User: How can a nanobody cover a hydrophobic patch that has acidic residues at its edge? The target is a transcriptional regulator from Gammaproteobacteria, possibly a single domain of it.

Target: MNCNPINWEDVPYTPSKYDDVTVPNGVVSIIVDQDVSILAAWRIYRGLSQYEVAEKLNTAQSTVSQWEASDRPQKRTREKLAALYNCTPEQLIP

Starting nanobody: QVQLQESGGGLVQAGGSLRLSCAASGSVSGINSMGWYRQAPGKQREFVAISHREMLFYAGSVKGRFTISRDNAKNTVYLQMNSLEPEDTAVYYCNVRKGSVSYWGQGTQVTVSA

Advisor: It has to bury nonpolar surface, including the target's V28, I31, V32 and P94, while accommodating the charges on the target's D33 and D35. All structures and binding outcomes here are computed, not measured. Numbering is sequential along each chain, with no antibody scheme.

User: The first trial substitutes binder residues: L56M and R97E. L56 grazes target P94, while R97 lies against target V32 and forms a salt bridge with D33. What happens to affinity?

Advisor: Predicted affinity decreases. M56 still grazes P94 and E97 keeps the V32 contact, but the binder shifts. Placing a carboxylate beside D33 turns attraction into repulsion, the likely cause.

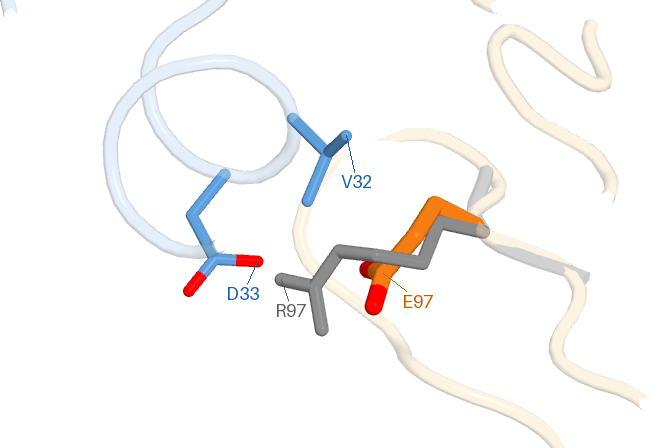
R97E beside target V32 and D33, with the old side chain gray, the new one orange and target residues blue. Only one of the repeated predictions is pictured each time, with dashes for its possible hydrogen bonds; the discussion ignores those that don't recur across predictions.

User: Characterise M55F with S102V. M55 rests on target P94, and S102 has no steady contact.

Advisor: Neutral: predicted binding is about the same. F55 adds target D71, and V102 reaches target E9. The shift also brings binder E54 near D71, and that repulsion may offset the added packing.

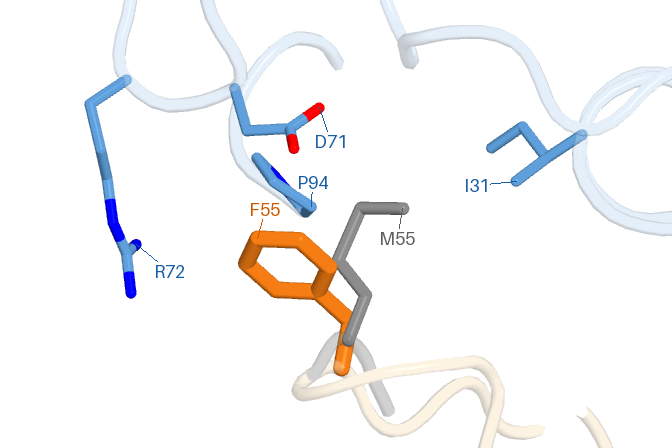
M55F with target I31, D71, R72 and P94.

User: Does binding survive R53N, Y58H and S100G? R53 pairs with target D35, Y58 brushes target T22, and S100 has no lasting partner.

Advisor: Yes, it is predicted to stay essentially intact. N53 hydrogen-bonds to D35, while H58 and G100 make no steady contact. A neutral donor can apparently stand in for this salt bridge.

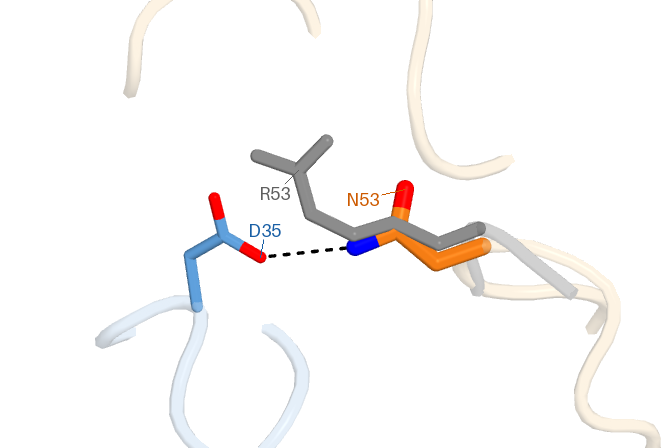
R53N beside target D35.

User: How does N32D with H52N compare with the best design so far? N32 grazes target D35. H52 sits against target I31, V32 and D35, hydrogen-bonding to the last.

Advisor: It is predicted to underperform by a wide margin, and no reliable binding arrangement emerges. D32 plausibly repels D35, and asparagine lacks histidine's ring for packing. Either could be responsible.

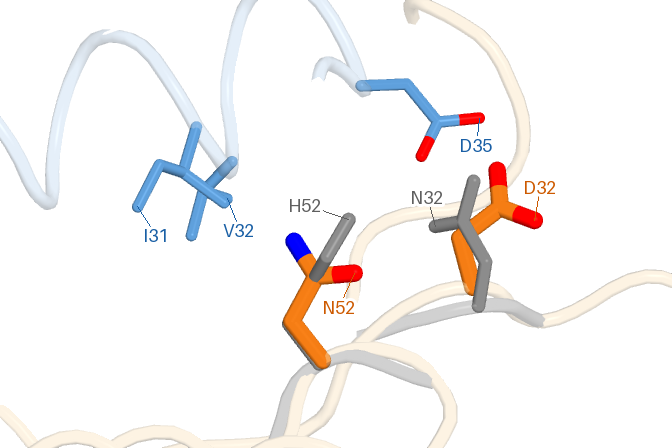
H52N and N32D laid onto the earlier design's pose, near target I31, V32 and D35.

User: What do S33G, F57Y and S102N do to the interaction? S33 skims target V32, F57 nestles against target V28, I31 and P94, and S102 is free.

Advisor: They loosen the predicted interaction. G33 still skims V32 and N102 finds no partner, while Y57 keeps I31 and P94 but loses V28. Its hydroxyl may suit this nonpolar spot poorly.

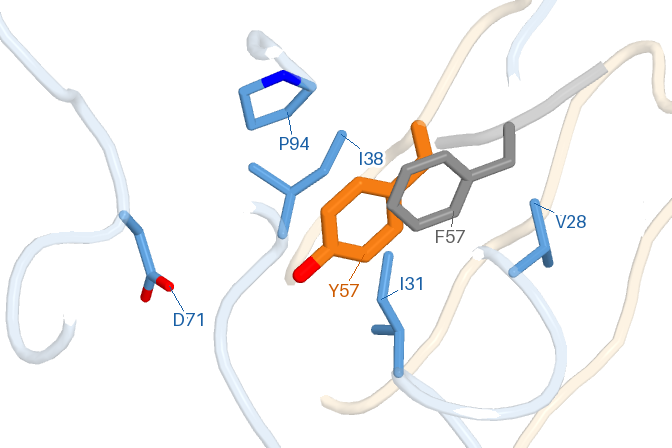
F57Y among target V28, I31, I38, D71 and P94.

User: How do L56P and Y58L affect affinity? The old residues lightly touch target P94 and T22, respectively.

Advisor: Computed affinity falls. Both new residues only graze P94, and the binder moves, taking its I50 off target V32. Proline may distort the CDR2 backbone, though leucine could also contribute.

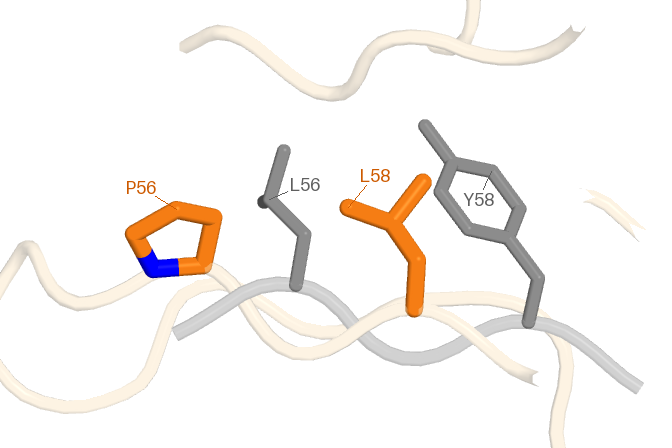
L56P and Y58L, with no target residue close enough to draw.

User: Characterise R53Y, F57V and R97L. The arginines pair with target D35 and D33, and F57 covers target V28, I31 and P94.

Advisor: Strongly unfavourable: predicted binding suffers, and the binder cannot be placed with confidence. Removing both positive charges while shrinking a hydrophobic anchor probably costs too much, but their shares are inseparable.

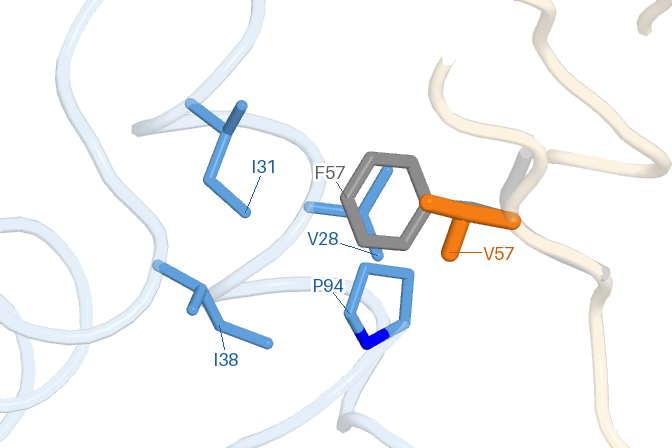
F57V laid onto the earlier design's pose, among target V28, I31, I38 and P94.

User: Does binding survive L56I, F57Y and R97K? L56 grazes target P94, F57 fills the nonpolar patch, and R97 contacts target V32 and D33.

Advisor: No, it is predicted to weaken. All three replacements keep those contacts, salt bridge included, so the contacts offer little explanation. Y57 appears in another weaker variant too, which casts suspicion on it without isolating it.

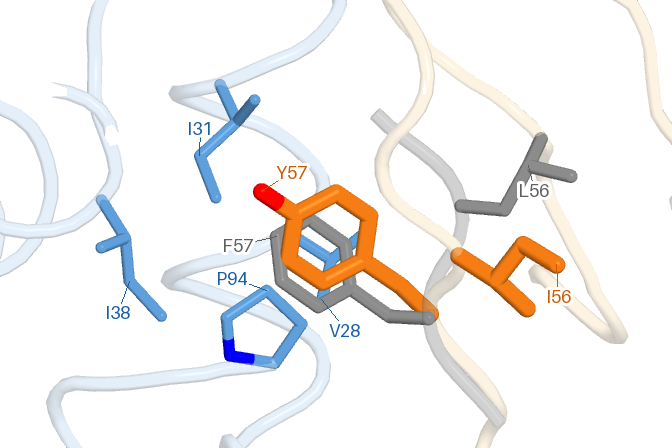
F57Y and L56I near target V28, I31, I38 and P94.

User: How do S33K, R97L and S100D compare with the best design so far? S33 skims target V32, R97 pairs with target D33, and S100 is free.

Advisor: The variant is expected to fall far short, with no dependable pose. Leucine cannot pair with D33, and the much longer K33 may crowd the interface.

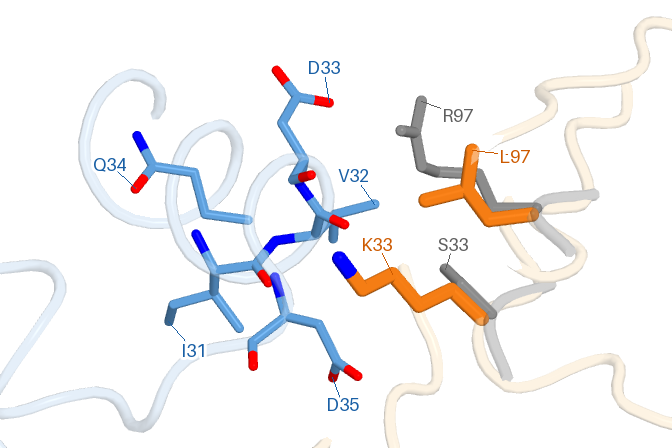
R97L and S33K laid onto the earlier design's pose, beside target I31 to D35.

User: What do N32S and I50L do to the interaction? N32 grazes target D35, and I50 leans on target V32.

Advisor: The modelled interaction loosens. L50 still meets V32, but S32 has no steady contact, and binder H52 stops packing against D35. A poorer fit around that aspartate may be the cause.

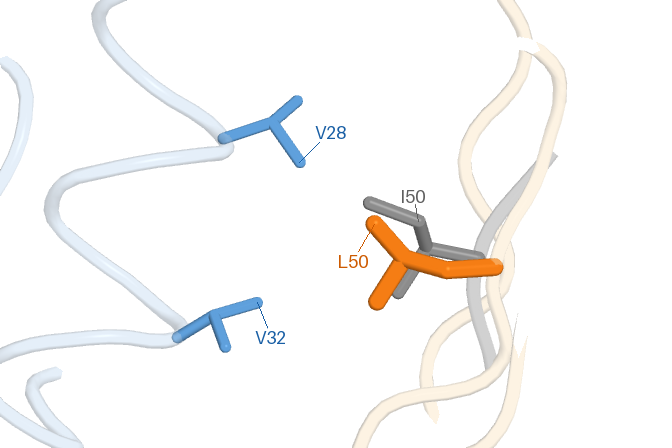
I50L near target V28 and V32.

User: Evaluate the effect of H52S and R53H on affinity. Both old residues engage target D35, and H52 also covers target I31 and V32.

Advisor: Predicted affinity drops sharply, leaving the pose uncertain. Since an earlier variant tolerates asparagine at 53, losing the H52 ring is the likelier cause.

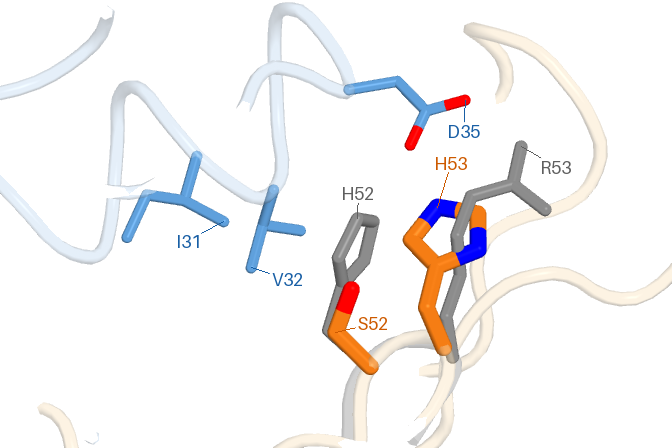
H52S and R53H laid onto the earlier design's pose, near target I31, V32 and D35.

User: Characterise H52K, E54T and F57L. H52 spans target I31, V32 and D35, E54 has no steady partner, and F57 meets target V28, I31 and P94.

Advisor: Strongly unfavourable: predicted binding suffers, and no trustworthy complex forms. Two rings that contact I31 disappear together, and a positive charge at 52 apparently cannot make up for them.

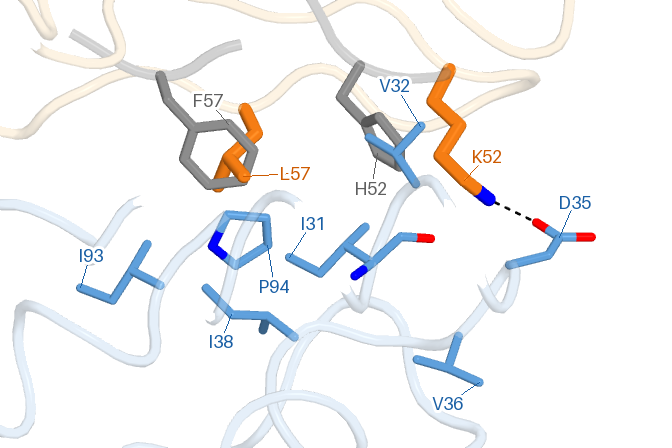
H52K and F57L with target residues including I31, V32, D35 and P94.

User: Does binding survive N32R and L56A? N32 only brushes target D35, as L56 does target P94.

Advisor: Yes, and it is predicted to improve, so both substitutions carry forward. R32 packs against D35 and forms a salt bridge, while A56 still grazes P94. The binder also shifts, bringing its K63 onto target Y18 and V21. The new charge pair is the likeliest reason, though alanine may help.

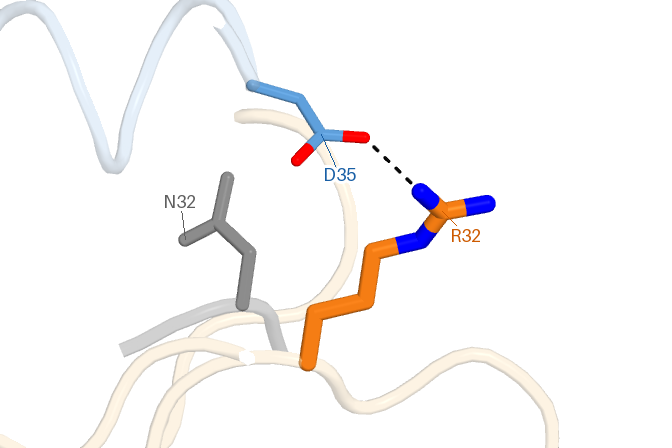
N32R beside target D35.

User: How do S100T and S102A compare with this new best design? Neither serine steadily contacts the target.

Advisor: The variant is predicted to underperform. Neither replacement gains a partner, and binder K63 loses its packing on target V21. The contacts do not explain why these CDR3 changes matter.

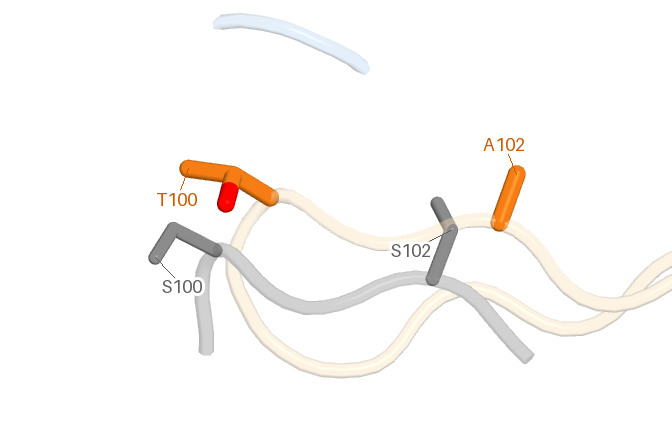
S102A and S100T, with no target residue close enough to draw.

User: What do V28T, Y58D and V101S do to the interaction? The binder's V28 and V101 have no steady contacts, and Y58 brushes target T22.

Advisor: They tighten the predicted interaction, and all three are kept. The substituted positions gain no contacts, but the binder resettles. Its Q44 packs against target N7, its R45 forms a backbone hydrogen bond with N7, and its F47 regains target V28. The benefit seems indirect and cannot be assigned to one substitution.

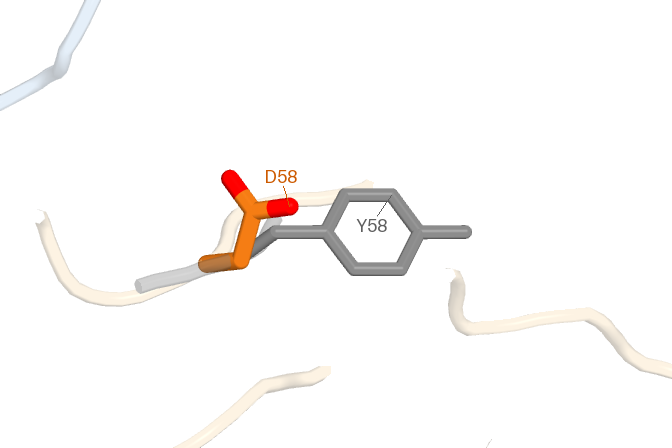
Y58D, with no target residue close enough to draw.

User: How do R32H and D58L affect affinity? R32 pairs with target D35, and D58 brushes target T22.

Advisor: Predicted affinity decreases greatly. H32 merely grazes target V32, L58 has no steady contact, and the framework loses its hold on target N7. Histidine, shorter and mostly neutral, is probably a poor partner for D35 from here, though L58 also appears in an earlier weaker variant.

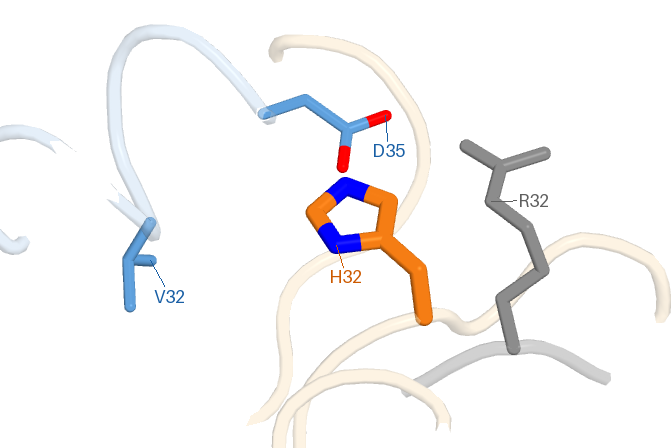
R32H near target V32 and D35.

User: Which design is best overall?

Advisor: The one carrying V28T, N32R, L56A, Y58D and V101S. It is predicted to bind far better than the start, with a confidently modelled interface.

Final nanobody: QVQLQESGGGLVQAGGSLRLSCAASGSTSGIRSMGWYRQAPGKQREFVAISHREMAFDAGSVKGRFTISRDNAKNTVYLQMNSLEPEDTAVYYCNVRKGSSSYWGQGTQVTVSA

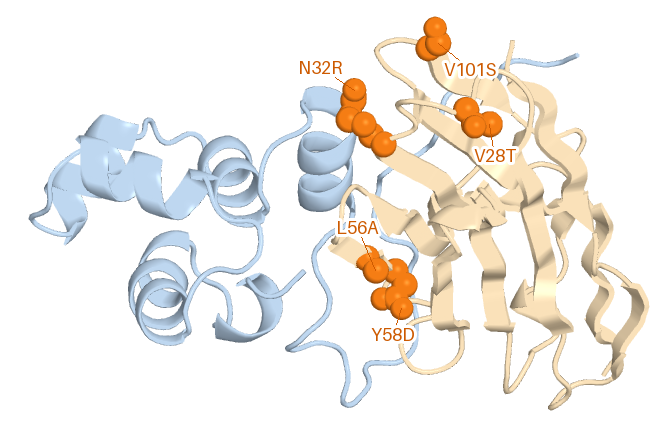
The final complex, with the target pale blue, the binder pale orange and side chains that differ from the start as orange spheres.

User: What does this target want from a binder?

Advisor: The predictions favor a hydrophobic core with positive charges alongside. In that core, binder F57 covers target V23, V28, I31, I38 and P94, and binder I50 meets target V32. Binder H52 links the two chemistries, packing on target I31 and hydrogen-bonding to D35. Arginines at binder positions 32 and 97 pair with target D35 and D33, respectively. Binder R53 also reaches D35, although a neutral donor seems tolerable there. The framework extends the interface, with binder Y37, F47 and W104 around target I6 and W8, and binder R45 bonded to the backbone of target N7.

The predictions argue against acidic residues at binder positions 32 and 97, leucine at 58 or 97, and any tested replacement of H52 or F57. Each of those changes comes bundled with others, so these warnings remain inferences.